Client: The site features a loop tyrosine surrounded by acidic residues. It belongs to a Bacteroidota DNA primase, possibly just one domain of it.

The target sequence is: MKRIIIDHSKVTDEILNIIMEDYPDGYTDRDVLKFKNHKGELIEALEIKLGEDIYLVKVGTKLDKAIDNFVEENEDEDNEPADDLEVDEDLLKGEDSDDDED

The starting minibinder, with 94 residues, is: SLFLKYFYMAKELLRRLYNRLGGVYDAVPPKKTFKVDMEVIRRASIRELRTIIKLLELAKRAAPPNMPPEMRRKLINAKYQIKKFRKVLREKLQ

Predicted complex (target, then binder):
Amino acid sequence: MKRIIIDHSKVTDEILNIIMEDYPDGYTDRDVLKFKNHKGELIEALEIKLGEDIYLVKVGTKLDKAIDNFVEENEDEDNEPADDLEVDEDLLKGEDSDDDED
Amino acid sequence: SLFLKYFYMAKELLRRLYNRLGGVYDAVPPKKTFKVDMEVIRRASIRELRTIIKLLELAKRAAPPNMPPEMRRKLINAKYQIKKFRKVLREKLQ
């Protein structure tokens, strides 16, 4: 098991996928580990487990930008334009029984 | 906020679909609240996928330009989930 500190420039697509899956509402300040490295520098990072290794991914605007680019990079077209999609209202009403009594 | 309204509508619908489809809604430690298992999502109907995608698209459209960092990260996650759900929808339409 290895602990590896990396910045945004070394983050792979595999690590980006794990970040998106592990923080489905986006990471918050409470998720950020804060520690000093061997040079005494303050490091703020997310802990990401990949296989047997632990990556400590430095947070900041550059990581946020890398995540944005990762999400936007896929040029595969939309199956259907958003305007052509429909909301199935039966799926939405399942929790409100008052409407069913009328 | 209209963004948060649609975002949480999509999350709540996704939670209910998980329960119906036999998936595990994992209320894991506070840091990680809800993981999406793509095998469960592959069992969703085309209508269910279209509804989830529409709600997330509505959230994306409603996003204001100057969001706090936490809300901006939710928007990014919404975009990520749209891409994943559209991939499953594309596979079903083949």
């Amino acid at each position: 098991m290895k602990r590896i500190i990396i910045d945004h420039s070394k983050v792979t697509d595999e690590i980006l996928n794990i970040i998106m899956e592990d923080y489905p509402d986006g990471y918050t300040d409470r998720d950020v580990l804060k520690f000093k490295n061997h040079k005494g520098e303050l490091i703020e990072a997310l802990e990401i487990k990949l296989g047997e290794d632990i990556y400590l991914v430095k947070v900041g605007t550059k990581l946020d930008k890398a995540i944005d680019n990762f999400v936007e990079e896929n040029e595969d077209e939309d199956n259907e334009p958003a305007d052509d999609l429909e909301v199935d209202e039966d799926l939405l009403k399942g929790e409100d029984s008052d409407d069913d009594e009328d | 906020s209209l963004f948060l309204k649609y975002f949480y509508m999509a999350k709540e619908l996704l939670r209910r679909l998980y329960n119906r489809l036999g998936g595990v809604y994992d209320a894991v430690p506070p840091k990680k609240t809800f993981k999406v298992d793509m095998e469960v999502i592959r069992r969703a109907s085309i209508r269910e996928l279209r509804t989830i995608i529409k709600l997330l698209e509505l959230a994306k459209r409603a996003a204001p330009p100057n969001m706090p960092p936490e809300m901006r990260r939710k928007l990014i996650n919404a975009k990520y989930q749209i891409k994943k759900f559209r991939k499953v929808l594309r596979e079903k339409l083949q």

How do they meet?

Consultant: Binder helix 4 lies against the target loop carrying that tyrosine, Y27, and the target helices around M20 and V71. Binder helix 3 follows the target's acidic tail, including its hydrophobic L85, V87 and L91. All structures and changes in binding here are predictions, not measurements.

Client: Take the binder mutation R73M. This helix 4 arginine rests against target Y27, hydrogen-bonds to its backbone and side chain, and forms a salt bridge with target D64.

Consultant: The design is far less likely to bind, by the model, which cannot place it reliably on the target. Methionine offers neither the charge nor the hydrogen-bond donors, which probably anchor the helix. The start remains the parent sequence, the best so far and the basis for new mutations.

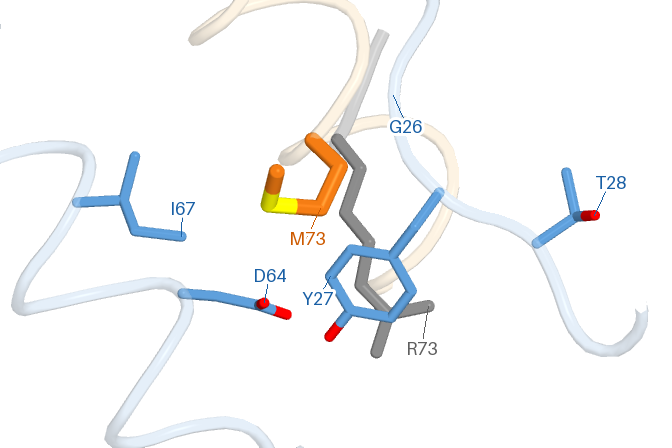
R73M beside target Y27 and D64, with the old side chain gray, the new one orange and target residues blue. The close-ups each come from a single predicted structure, whose polar contacts are dashed; some don't hold up in repeat predictions, and the text doesn't count them.

Client: What about N77A? One turn along, the asparagine touches target M20 and P24 and hydrogen-bonds to their backbones.

Consultant: Predicted binding is greatly improved, and N77A enters the parent sequence. Alanine sits against target D25, while binder K79 gains a salt bridge to target D68. A small side chain may let the helix settle better against the loop, outweighing the lost hydrogen bonds.

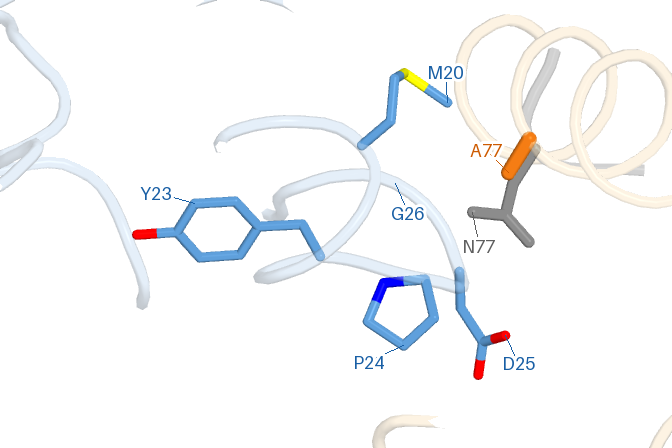
N77A with target M20, P24 and D25.

Client: And L93F, where the leucine at the end of helix 4 only grazes target E80?

Consultant: It is predicted to bind more weakly and is dropped. Phenylalanine finds no lasting partner, and binder T51 and K54 lose hydrogen bonds to the target backbone. The ring may disturb the tail indirectly.

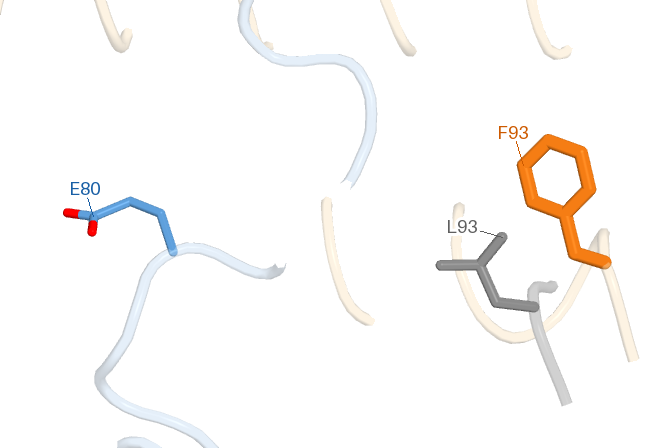
L93F near target E80.

Client: How does R50K/L89Y fare? In helix 3, R50 pairs with target E80 and touches target L85; in helix 4, L89 just brushes that glutamate.

Consultant: Predicted binding is about the same, so the parent sequence stands. Neither new residue keeps a steady contact, and binder R61 loses its salt bridge to target D83. These tail contacts may contribute little here.

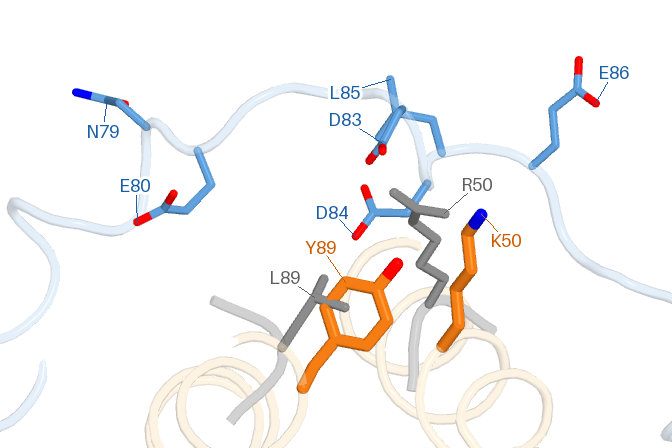
R50K/L89Y with target N79, E80 and L85.

Client: D37Y/R43K changes two helix 2 residues, neither in steady contact with the target.

Consultant: The modelled interface improves, and both mutations are carried forward. Y37 lies against target P24 and hydrogen-bonds to target D25, and binder F34 now reaches target E21. K43 stays unengaged. Aromatic rings often sit well on proline, making tyrosine the likelier cause, but the pair does not separate their effects.

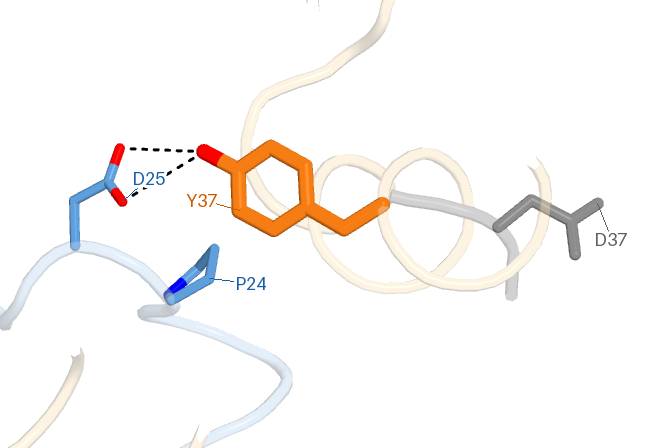
D37Y by target P24 and D25, with the old binder overlaid on the new pose.

Client: What happens with R73E/A77F? The arginine holds target Y27 and D64, and the alanine touches target D25.

Consultant: Predicted binding falls sharply, and neither is kept. E73 still reaches target Y27 but puts a negative charge beside target D64. F77 touches much more of the target, including I19, M20, Y23 and I67. Repulsion, crowding or both could be responsible; more contact need not mean a better fit.

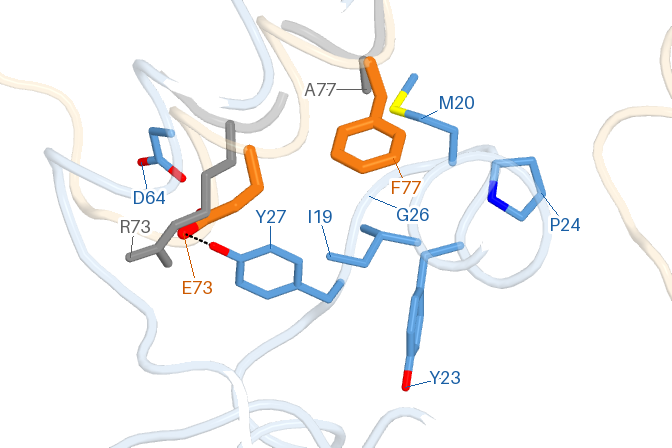
R73E/A77F among target M20, Y23, Y27 and D64.

Client: Consider K60L/Q81N. K60 in helix 3 hardly reaches target E75, while Q81 in helix 4 hydrogen-bonds to the backbone of target P24.

Consultant: The design is about as likely to bind, by the model, and is not adopted. Asparagine preserves the backbone bond and leucine has no stable partner, so probably little of value changes.

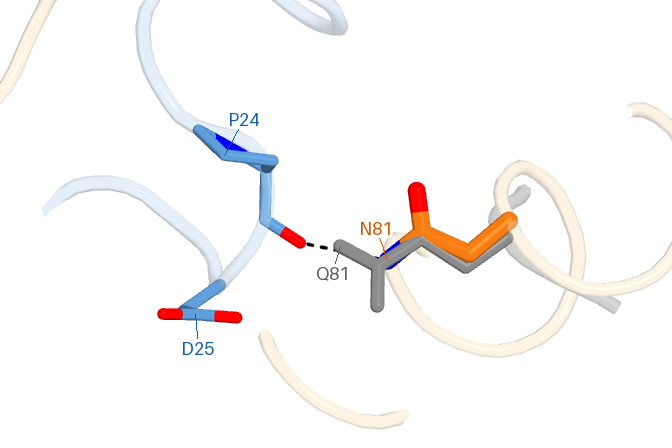
Q81N beside target P24 and D25.

Client: And I53R? In the current parent sequence, this helix 3 isoleucine has no consistent target contact.

Consultant: The modelled interface deteriorates, so isoleucine stays. Arginine reaches target D78, but the binder shifts, reducing contact between its R73 and target D64 and separating its I76 from target M20. Engaging the acidic tail here may compromise the seating of helix 4.

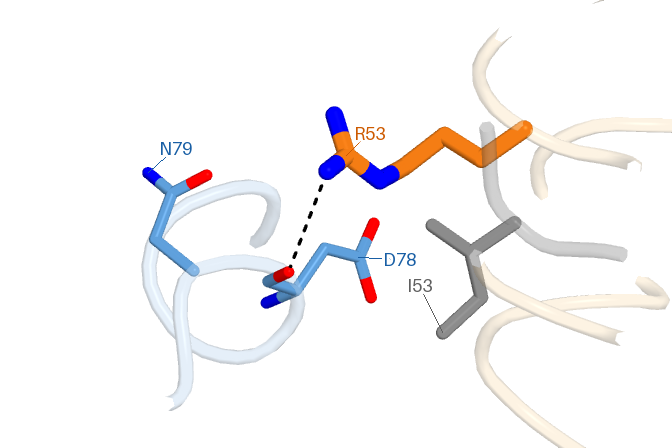
I53R near target D78 and N79, with the old binder overlaid on the new pose.

Client: R86N replaces a helix 4 arginine that leans on target E80. Does that matter?

Consultant: Predicted binding is essentially unchanged, and the parent sequence is retained. Asparagine makes no persistent contact, suggesting that this one is dispensable.

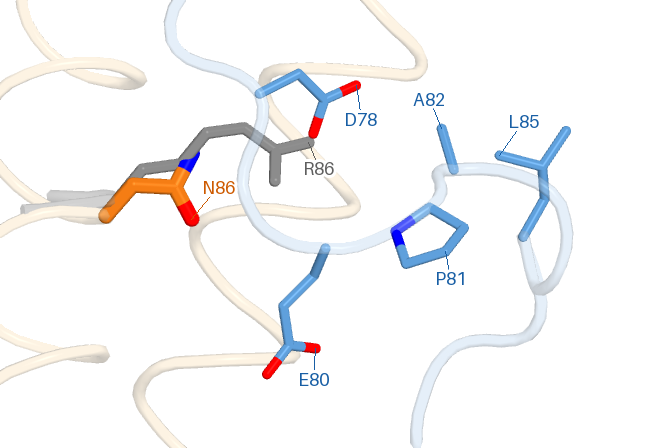
R86N with target D78, E80 and P81.

Client: What of R72N, at a helix 4 arginine that only skims target D68?

Consultant: There is no clear change in predicted binding, so R72 stays. Asparagine loses that marginal contact. Positive charge near an acidic surface apparently adds little unless it is well placed.

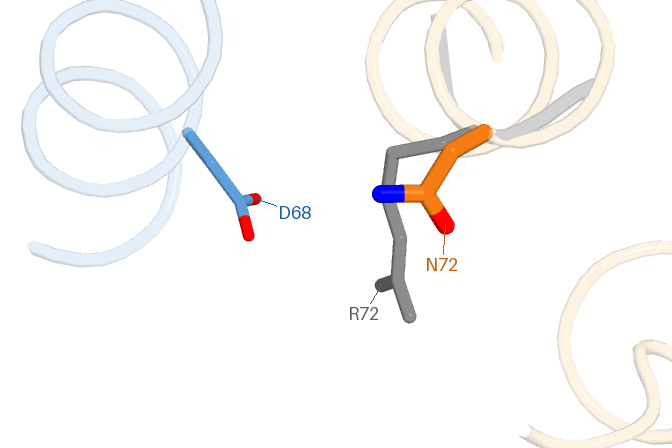
R72N near target D68.

Client: How about T51S? This helix 3 threonine rests against target L91.

Consultant: The modelled interface is no better or worse, and threonine remains. Serine hydrogen-bonds to the backbones of target E86 and D88, perhaps offsetting the lost hydrophobic contact.

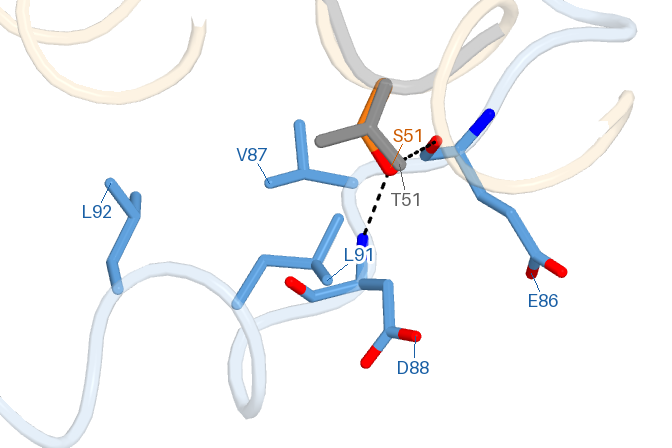
T51S with target E86, D88 and L91.

Client: Y80E replaces a helix 4 tyrosine that hydrogen-bonds to target N17 and E21 and covers target M20 and V71.

Consultant: Predicted binding holds roughly level, and the mutation is left out. Glutamate loses those hydrogen bonds but still touches both hydrophobic residues. That contact may matter more than the ring or its hydroxyl.

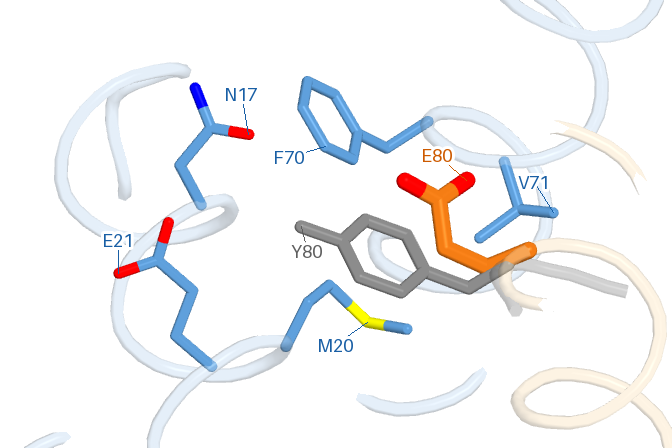
Y80E among target N17, M20, E21 and V71.

Client: And K54Y, where the helix 3 lysine now makes only glancing contact with target D83?

Consultant: This design is predicted to bind more tightly and becomes the parent sequence. Tyrosine lies against target V87 and L92, and binder R50 gains a salt bridge to target E80. Some helix 4 contacts go, but covering the hydrophobic residues within the acidic tail plausibly more than compensates.

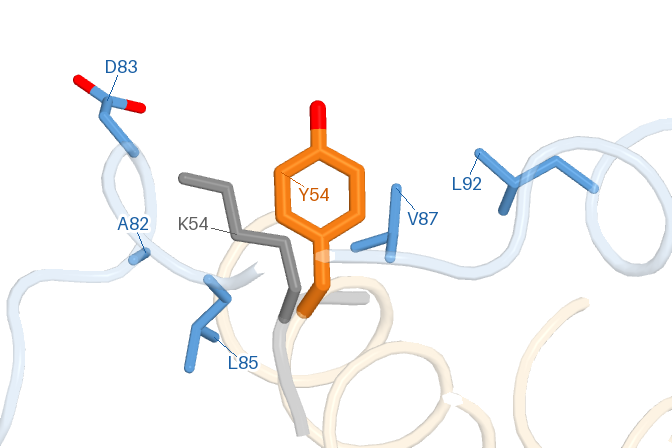
K54Y with target D83, V87 and L92.

Client: What does F34M/Y37F do? Both helix 2 rings touch target P24; F34 also meets target E21, and Y37 hydrogen-bonds to target D25.

Consultant: It leaves predicted binding about where it is, and neither mutation is taken up. M34 keeps only target E21, and F37 scarcely reaches the proline. Binder K11 gains a hydrogen bond to that proline's backbone, and binder K84 a salt bridge to target E21, which may make up the difference.

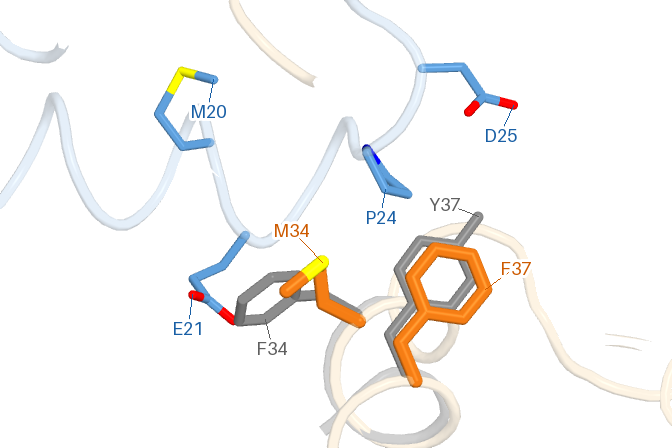
F34M/Y37F beside target E21, P24 and D25.

Client: What about R73E alone? The arginine still lies against target Y27, bonds to its backbone and pairs with target D64.

Consultant: Predicted binding is greatly reduced, so arginine stays. Glutamate touches target G26 and Y27, but loses the backbone bond and faces the like charge of target D64. Since neutral methionine also fares badly, the arginine's own interactions probably matter, beyond avoiding repulsion. This mutation could account for the R73E/A77F result, leaving the effect of A77F unresolved.

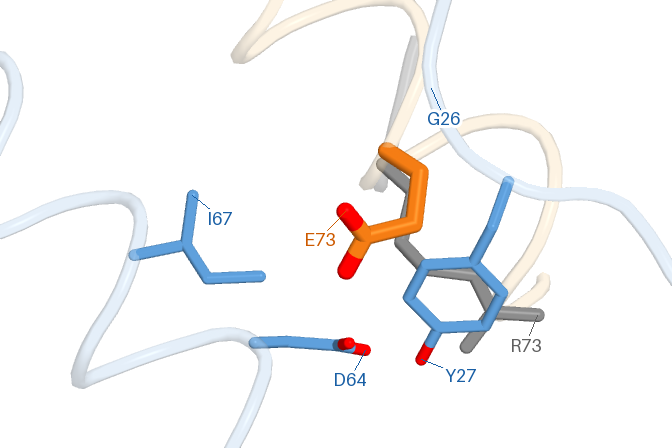
R73E with target G26, Y27 and D64.

Client: R47K alters a helix 3 arginine that hydrogen-bonds to the backbone of target V87.

Consultant: By the model, binding is about equally likely, and the parent sequence holds. Lysine touches target D88 and forms a salt bridge with target E86, apparently an even trade.

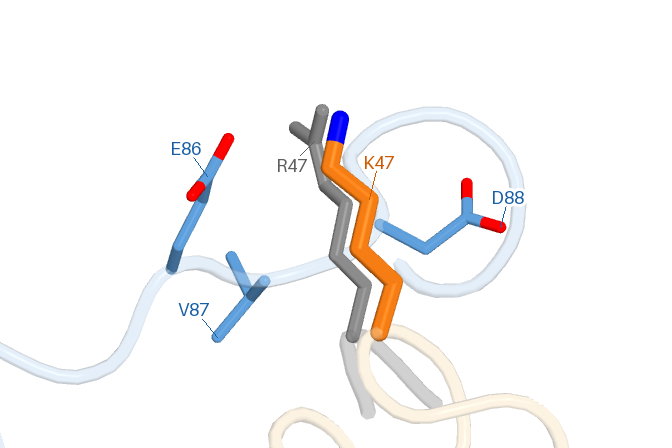
R47K beside target E86, V87 and D88.

Client: And L55V, at the helix 3 leucine touching target L92?

Consultant: Little changes in predicted binding, and leucine is kept. The shorter valine almost loses that contact, while binder L17 meets target L91, possibly compensating.

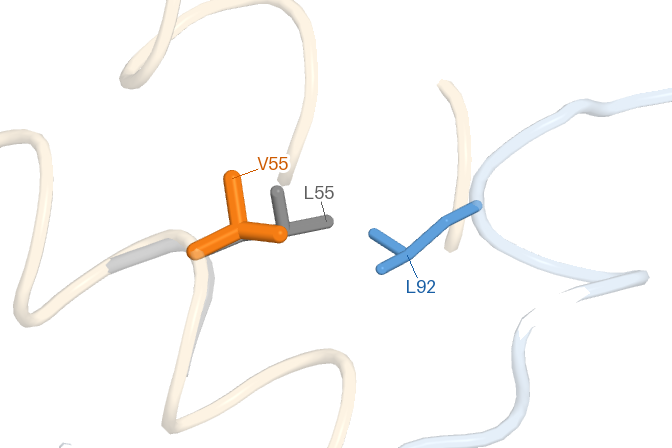
L55V near target L92.

Client: Consider K31G/T51V. K31 in helix 2 pairs with target D22, touches target Y23 and bonds to the backbone of target E47. T51 now contacts target V87, L91 and L92 and bonds to the backbone of target D88.

Consultant: The design is less likely to bind, by the model, and is set aside. Glycine retains only a trace of contact with target D22, and valine, lacking a hydroxyl, keeps only target L91. Either loss could explain the outcome.

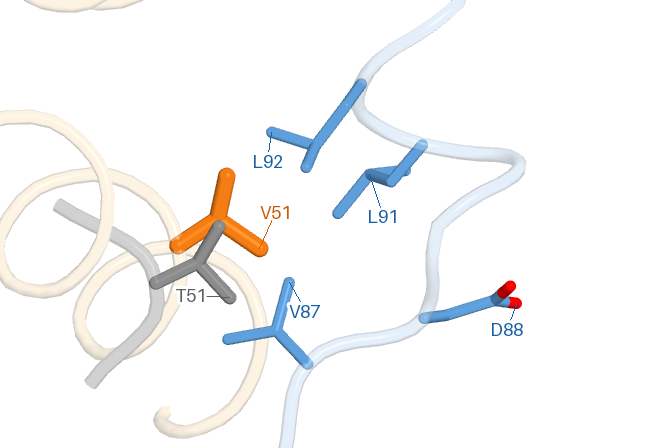
T51V with target V87, D88, L91 and L92.

Client: How does M9F/P30L compare? M9 in helix 1 lightly touches target L92, as P30 in helix 2 does target D22.

Consultant: Predicted binding is much the same, so neither is adopted. Phenylalanine settles against target L92, while leucine has no steady partner. Binder K31 loses its bonds to target D22 and E47, but new hydrogen bonds from the binder backbone at F34 and K35 to target E21 may balance that.

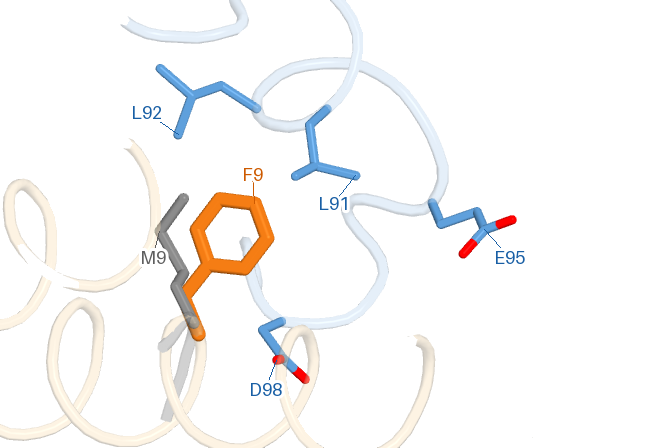
M9F near target L91, L92 and E95.

Client: Which design comes out best overall?

Consultant: The one carrying D37Y/R43K/K54Y/N77A. It is far more likely to bind than the start, by the model, and its interface is predicted with confidence.

Its sequence is: SLFLKYFYMAKELLRRLYNRLGGVYDAVPPKKTFKVYMEVIRKASIRELRTIIYLLELAKRAAPPNMPPEMRRKLIAAKYQIKKFRKVLREKLQ

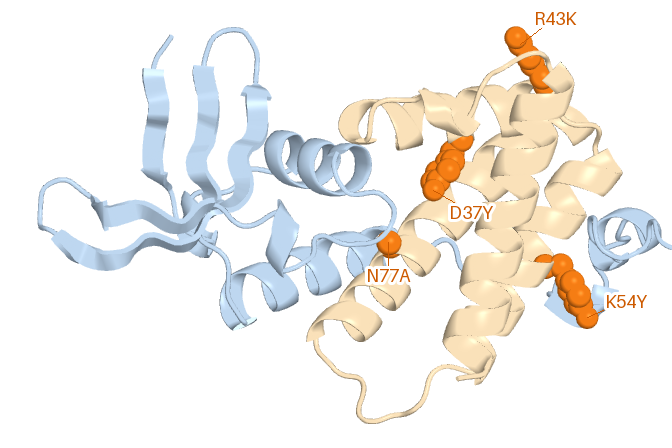
The whole final complex, with the target pale blue, the binder pale orange and side chains that differ from the start as orange spheres.

Client: So what does this target want from a binder?

Consultant: Above all, the predictions favor arginine at binder position 73, joining target Y27 and D64, and alanine rather than asparagine at 77, close against target D25. They also favor tyrosine at binder position 54, covering target V87 and L92. Even this very acidic target offers useful hydrophobic patches.

Support is weaker for binder Y37 against target P24, since it arrives with R43K and can be replaced in F34M/Y37F at little predicted cost. A small hydroxyl-bearing residue seems to suit binder position 51, beside the tail's backbone, though valine appears only alongside K31G. Binder positions 47, 55, 72, 80 and 86 each tolerate the substitution tried.

The predictions argue most strongly against methionine or glutamate at binder position 73, and also against I53R, L93F and the K31G/T51V pair. They favor additions that cover the tail's hydrophobic residues while leaving binder R73 seated against the target's tyrosine loop.